# Mutating a nanobody against L-rhamnose mutarotase

The target is L-rhamnose mutarotase from Clostridia.

Target sequence: MKKYCIVNEIKPERFEEYVNAHLHPWDELLECLKAAGTKEEYIFMLGNKALVFVECEDMKTYTEKFGKSEVGKKWLEYVADFIEESPFADASGKARDDVNGLRKVFDLNQQLAGKFEEN

Starting nanobody sequence: EVQLVESGGRLVRTGGSLRLSCAASGRTFSDFFMGWFRQAPGKEREVVAAITSSGSNTWHADFVKGRFTISRDNAKNTVYLQMNSLKPEDTAVYYCAALDFMLIHFIEIYWGQGTQVTVSS

Here is the predicted structure of the unmutated complex.
Amino acid sequence: MKKYCIVNEIKPERFEEYVNAHLHPWDELLECLKAAGTKEEYIFMLGNKALVFVECEDMKTYTEKFGKSEVGKKWLEYVADFIEESPFADASGKARDDVNGLRKVFDLNQQLAGKFEEN
Amino acid sequence: EVQLVESGGRLVRTGGSLRLSCAASGRTFSDFFMGWFRQAPGKEREVVAAITSSGSNTWHADFVKGRFTISRDNAKNTVYLQMNSLKPEDTAVYYCAALDFMLIHFIEIYWGQGTQVTVSS
């Protein structure tokens, strides 16, 4: 299982809409995320930043099953309107050329197993 | 794989208008979010505008809000940048970009070769 943390900056004027969308998600979104191999997903808010934690077996497979699905496309189109940053930029403001957001620097169970991986 | 070709860049005077076009070929255009970037001499490439696959939502950089408008025509596989009230600071090479959403957070960006926009005083 691989663990990711992604940060999205939310438009201040759309903050409550973003939160409400995730408190009351579409049932078909939840089914689609599970079918795509999501083990766990959490979203925490820090000010206007959404911190999205995803645990899945493989992000490429997850994205292909979710991102290419009709439900996934509709959800991404829907939530894109709440995001302050262009979808083309990373947290540093540079054009995105790869995935994964924040650098993971500690994982208790991986350390206990002697197999720590930064992603 | 998608190929992107920009056109429409030229010399215009301050206060003028210009429309850039970007024609896409290869993979299904309607699967991509599209964007425009620019790079002025000695500066880093910066995002100018972006648009969702359906065209339902757009983003514009603060330095172009109210002056530039991104749009797309999925039937023609084309994305546009309407540039109004041009200023000398808008002088740059403008790049079309396509964002592959195969991965929610694993993004591949495909780039065009760019088109030069020059705004004279």

All structures and binding outcomes described here are computed predictions, not measurements.

## 1. p.His105Val

In the starting nanobody, our first template, His105 of CDR3 touches the target's Ile6 and shares a backbone hydrogen bond with its Asn100. With valine here, predicted binding is about the same, so the template stays. Val105 loses the bond but touches both Ile6 and Met59 of the target, perhaps an even trade.

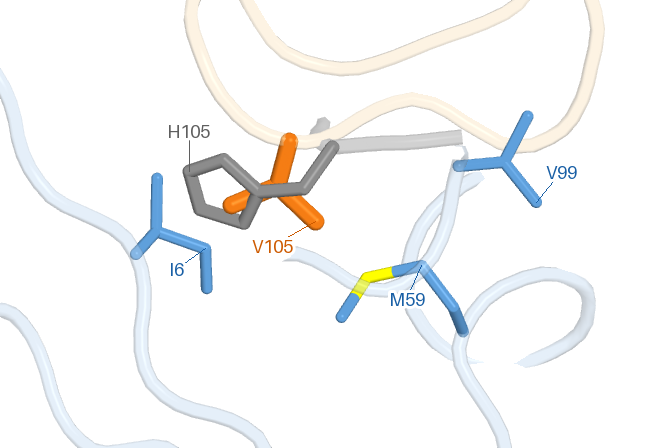
Close-up of p.His105Val, with the old side chain gray, the new one orange and target residues Ile6, Met59 and Val99 blue. Here and below, any dashes link polar atoms that lie close in one sampled model; the description keeps to bonds found in a majority of the models.

## 2. p.Gly35Ala/p.Ile104Asn

Gly35 in CDR1 just grazes the target's Phe88, as Ile104 in CDR3 does its Thr63. The double mutant is a poorer predicted binder and is dropped. Its placement on the target is too uncertain for contacts to explain why, and either mutation could be responsible.

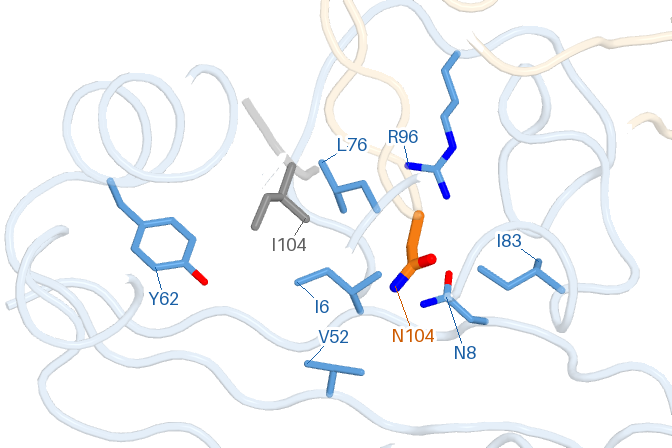
The p.Ile104Asn mutation, laid onto the template's pose, with target residues including Ile6, Tyr62, Leu76 and Ile83.

## 3. p.Gly35Tyr

Here Gly35, at the edge of the target's Phe88, is the only residue changed. The mutant is predicted to bind more weakly, and glycine stays. No reliable binding geometry emerges, though a large ring may simply not fit where there was no side chain.

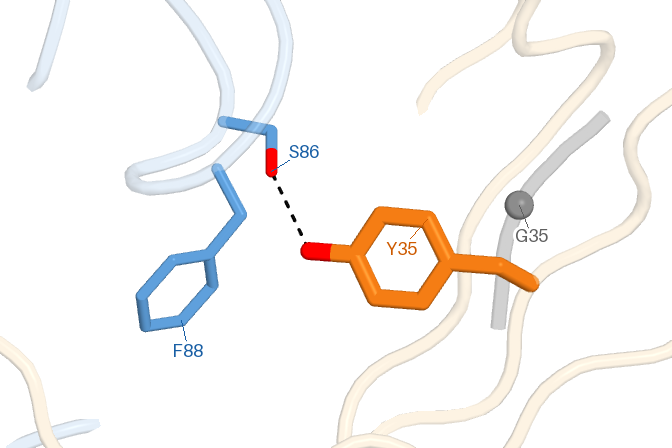
The p.Gly35Tyr mutation with target residues Ser86 and Phe88.

## 4. p.Ser53Phe

Ser53 in CDR2 hydrogen-bonds through its backbone to the target's Glu77. Phenylalanine makes a far better predicted binder, which becomes the template.

Phe53 lies against target residues Lys73, Leu76 and Glu77. Elsewhere, the binder's Leu103 gains contact with the target's Ile6 and Tyr62, while the binder's Trp59 loses a hydrogen bond. Lysine and glutamate have hydrocarbon stems beneath their charged tips, and together with leucine these probably offer a nonpolar surface that serine is too small to cover.

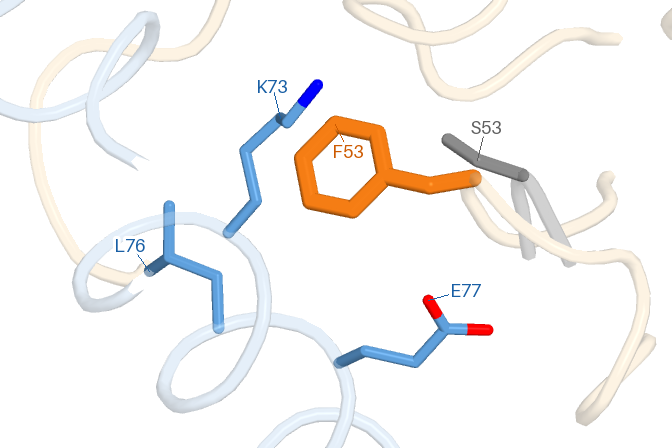
The p.Ser53Phe mutation with target residues Lys73, Leu76 and Glu77.

## 5. p.Ile104Phe/p.Phe106Pro

In the new template's CDR3, Ile104 touches the target's Val79 and Ile83, and Phe106 its Val99. This mutant is predicted to bind much more tightly, and both mutations are carried forward.

Phe104 keeps isoleucine's partners and adds the target's Leu76, Ala80 and Pro87, while Pro106 rests against its Arg96. The binder's Trp59 regains its hydrogen bond to the target backbone at Ile83. The ring may fill a hydrophobic hollow more completely, and proline may stiffen the loop, but their contributions cannot be separated.

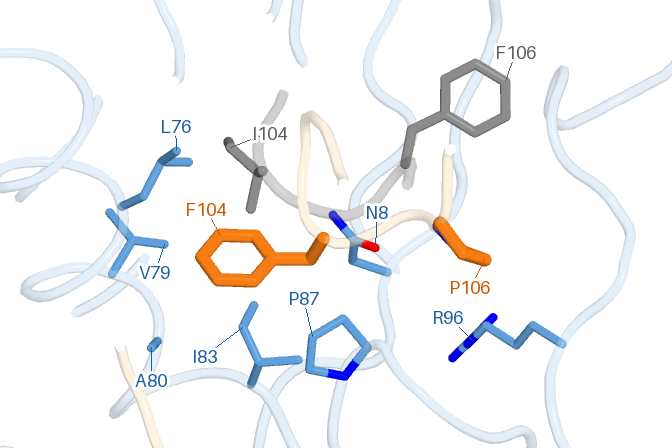
The p.Ile104Phe/p.Phe106Pro pair with target residues including Leu76, Val79, Ile83, Pro87 and Arg96.

## 6. p.Asn57Thr

Asn57 in CDR2 sits against the target's Asp81. The threonine mutant is a better predicted binder and takes over as the template. Thr57 hydrogen-bonds to Asp81 and also touches the neighboring Ala80. Having both a hydroxyl and a methyl group probably suits this mixed surface, outweighing contacts lost by the binder's Met102 and His105.

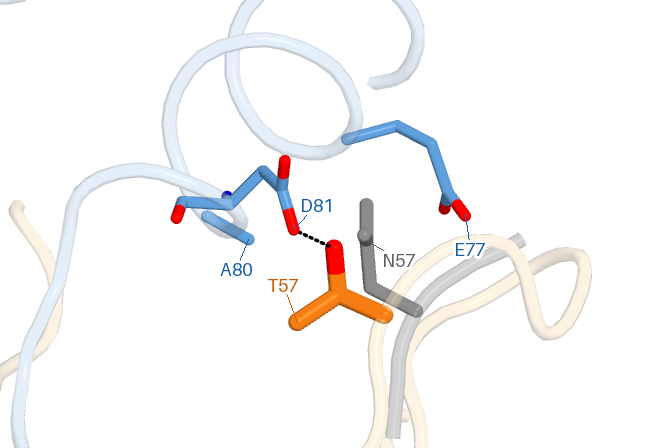
The p.Asn57Thr mutation with target residues Glu77, Ala80 and Asp81.

## 7. p.Met102Ser

Met102 in CDR3 contacts the target's Met59 and Tyr62. Serine leaves predicted binding essentially unchanged and is not adopted. On the target, it keeps Tyr62, gives up Met59 and hydrogen-bonds to Thr63, so a polar contact may compensate for a hydrophobic one.

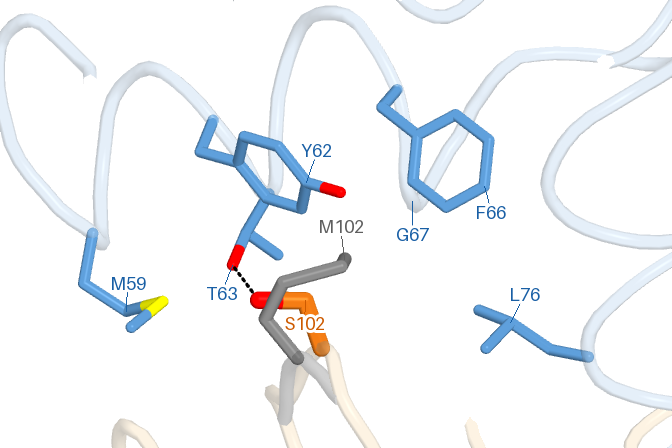
The p.Met102Ser mutation with target residues including Met59, Tyr62 and Thr63.

## 8. p.Gly35Phe/p.Ile109Leu

Both positions face the target's Phe88, which Gly35 skims and Ile109 of CDR3 leans against. Predicted binding is far weaker, and the pair is discarded.

The nanobody shifts on the target. Phe35 now meets Phe88, Leu109 moves to the target's Gly93, and framework Phe37 loses the target's Phe88 and Ala95. Crowding at position 35 would agree with the tyrosine mutant, although Leu109 may share the blame.

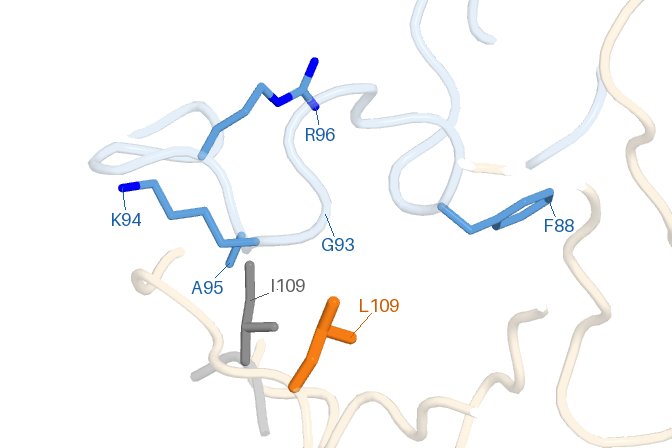
The p.Ile109Leu mutation with target residues including Phe88, Gly93 and Ala95.

## 9. p.Met102Phe

Met102, beside the target's Met59 and Tyr62, now becomes aromatic. The mutant is neither a better nor a poorer predicted binder, so methionine remains. Phe102 keeps both partners and adds the target's Tyr4, Ile6, Val54 and Cys56. The contacts do not explain the lack of gain, a reminder that touching more residues need not help.

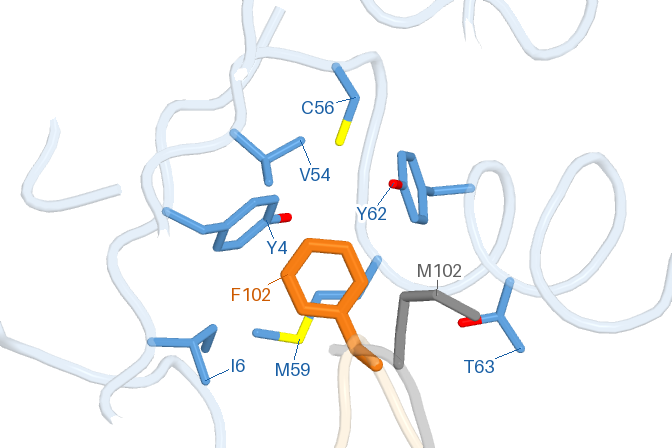
The p.Met102Phe mutation with target residues including Tyr4, Val54, Met59 and Tyr62.

## 10. p.Ser54Thr

Ser54 in CDR2 hydrogen-bonds to the target's Glu77 through both backbone and side chain. The mutant is predicted to bind about as tightly as the template, which stands. Thr54 preserves both bonds, suggesting that its extra methyl group is tolerated but adds little.

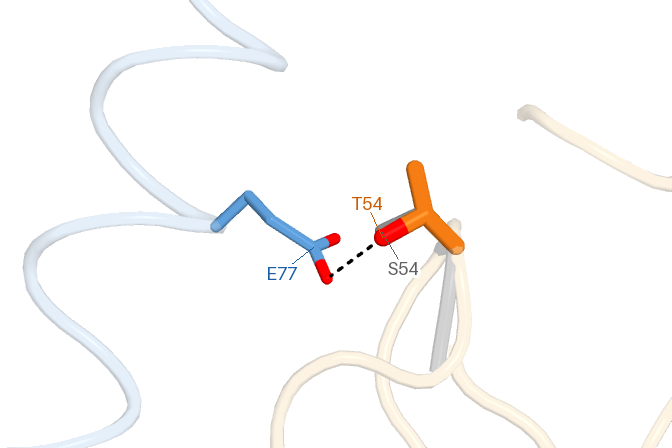
The p.Ser54Thr mutation with target residue Glu77.

## 11. p.Leu99Phe

Leu99 in CDR3 covers the target's Pro87 and Phe88. Predicted binding hardly moves, and leucine is retained. Phe99 touches only Phe88. Among the other binder residues, Phe33 and Phe101 gain contact with that target ring while Phe37 and Ala97 lose it, apparently a rearrangement without net benefit.

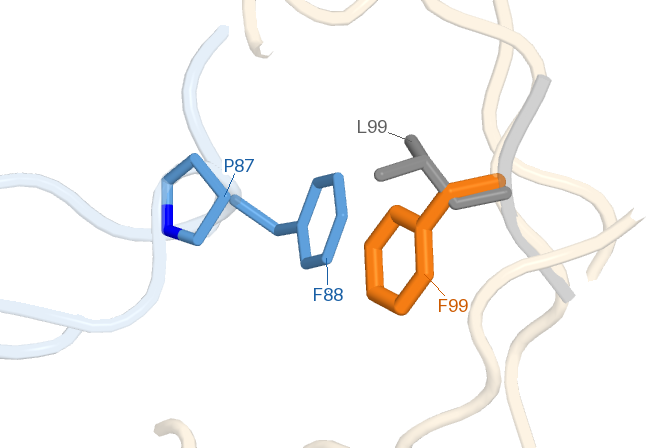
The p.Leu99Phe mutation with target residues Pro87 and Phe88.

## 12. p.Ala97Leu

Ala97, at the base of CDR3, also touches the target's Phe88. Leucine gives a poorer predicted binder and is rejected. Leu97 still reaches Phe88, but framework residues Val47 and Trp111 lose the target's Gly93 and Ala95, respectively. The added bulk may push this target loop away from the framework.

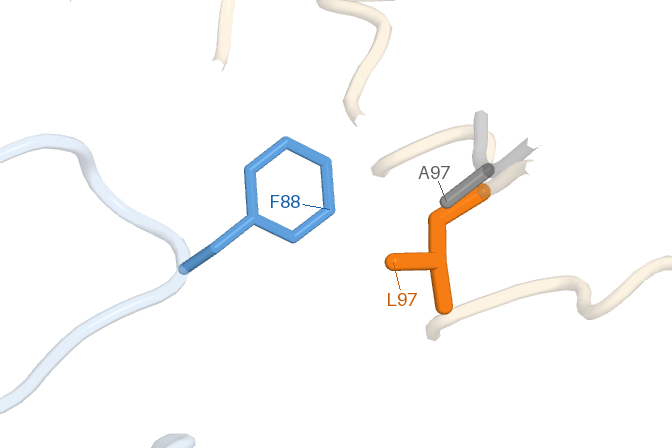
The p.Ala97Leu mutation with target residue Phe88.

## 13. p.Leu103Phe

Leu103 in CDR3 nestles among the target's Ile6, Val54 and Tyr62, with its backbone hydrogen-bonded to the target's Asn8. The mutant is a comparable predicted binder, and the template is unchanged. Phe103 retains all these interactions and adds the target's Glu41 and Val52. Leucine seems to supply enough hydrophobic surface already.

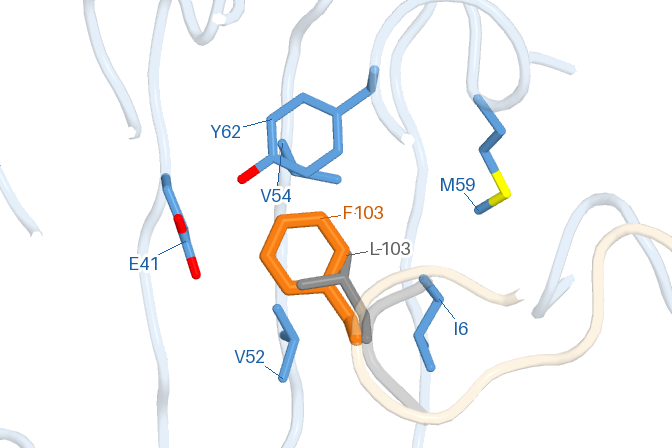
The p.Leu103Phe mutation with target residues including Ile6, Glu41, Val52, Val54 and Tyr62.

## 14. p.Thr52Ser/p.His105Val

Thr52 in CDR2 hydrogen-bonds to the target's Glu77. In this template, His105 touches target residues Ile6, Asp98, Val99 and Gly101, and hydrogen-bonds to Arg96 and the backbones of Asp98 and Gly101.

Together the mutations make little difference to predicted binding, and neither is kept. Ser52 maintains its bond, whereas Val105 holds only Ile6. New hydrogen bonds from the binder's Ser30 to the target's Lys73 may compensate, or histidine's network may be worth less than it appears.

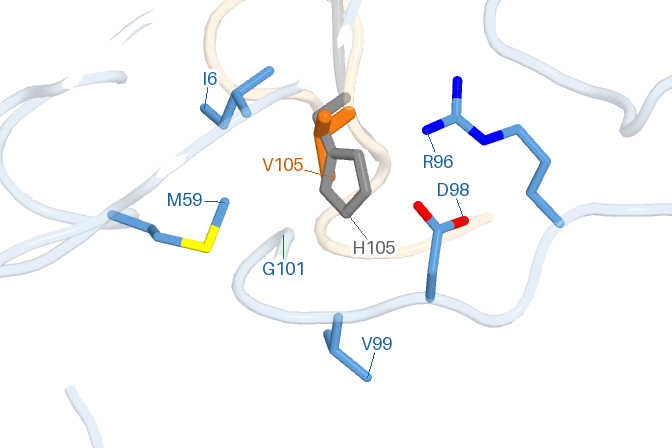
The p.His105Val mutation with target residues including Ile6, Arg96, Asp98 and Gly101.

## 15. p.Ser56Asp/p.Ala97Ile

Ser56 in CDR2 makes backbone and side-chain hydrogen bonds to the target's Glu77, and Ala97 meets the target's Phe88. The mutant is predicted to bind more weakly and is set aside.

Asp56 loses the side-chain bond and puts a negative charge beside Glu77, while the binder's Thr57 loses its bond to the target's Asp81. Ile97 still touches Phe88. Charge repulsion is plausible, but so is the crowding suspected with Leu97.

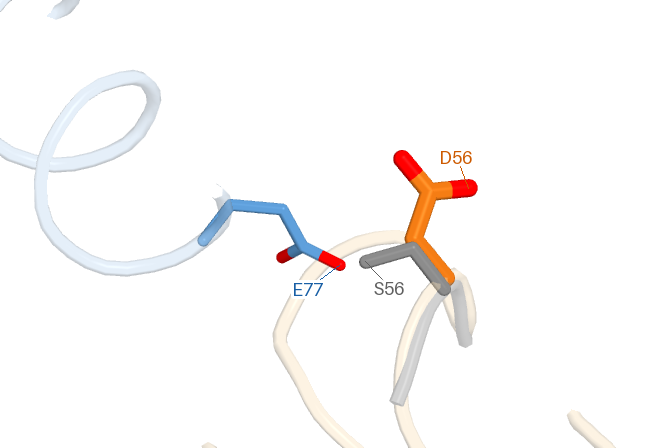
The p.Ser56Asp mutation with target residue Glu77.

## 16. p.Phe53Lys

Phe53 in CDR2 spans the target's Lys73, Leu76 and Glu77. With lysine, the nanobody is a far poorer predicted binder, so phenylalanine stays. Lys53 keeps the backbone bond to Glu77 and adds a hydrogen bond to the target backbone at Gly67, but the ring's packing is gone. As with serine, a polar side chain seems a poor substitute for nonpolar coverage.

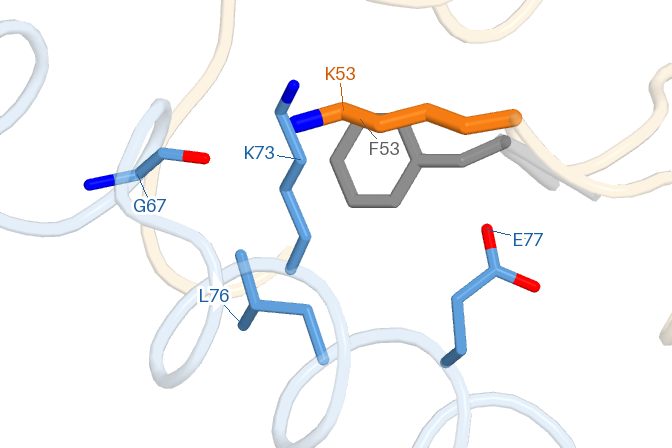
The p.Phe53Lys mutation with target residues Gly67, Lys73, Leu76 and Glu77.

## What this target wants from a binder

The best design is mutant 6, which carries p.Ser53Phe/p.Asn57Thr/p.Ile104Phe/p.Phe106Pro. It is predicted to bind far more tightly than the starting nanobody, with a confidently modelled interface.

Final sequence: EVQLVESGGRLVRTGGSLRLSCAASGRTFSDFFMGWFRQAPGKEREVVAAITFSGSTTWHADFVKGRFTISRDNAKNTVYLQMNSLKPEDTAVYYCAALDFMLFHPIEIYWGQGTQVTVSS

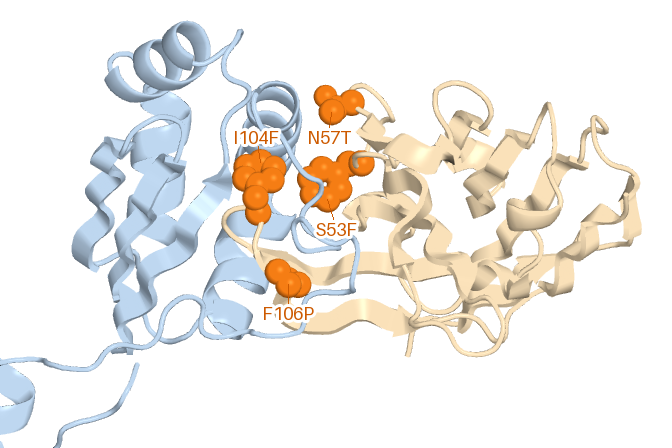
The whole final complex, with the target pale blue, the binder pale orange and side chains that differ from the start as orange spheres.

In CDR2, the predictions favor phenylalanine at 53 against the target's helical Lys73, Leu76 and Glu77, and threonine at 57 beside its Ala80 and Asp81. Small hydroxyl-bearing residues at 52, 54 and 56 supply hydrogen bonds to Glu77.

In CDR3, they favor Phe104 paired with Pro106, the ring lying among the target's Leu76, Val79, Ala80, Ile83 and Pro87. Leucine and phenylalanine serve similarly at binder positions 99 and 103, while 102 and 105 tolerate quite different side chains.

Around the target's Phe88, which the binder's Phe37, Leu99 and Ile109 already contact, the predictions favor keeping Gly35 and Ala97 small. They argue against bulk at those two positions, against serine or lysine at 53 and, less certainly, against a negative charge at 56.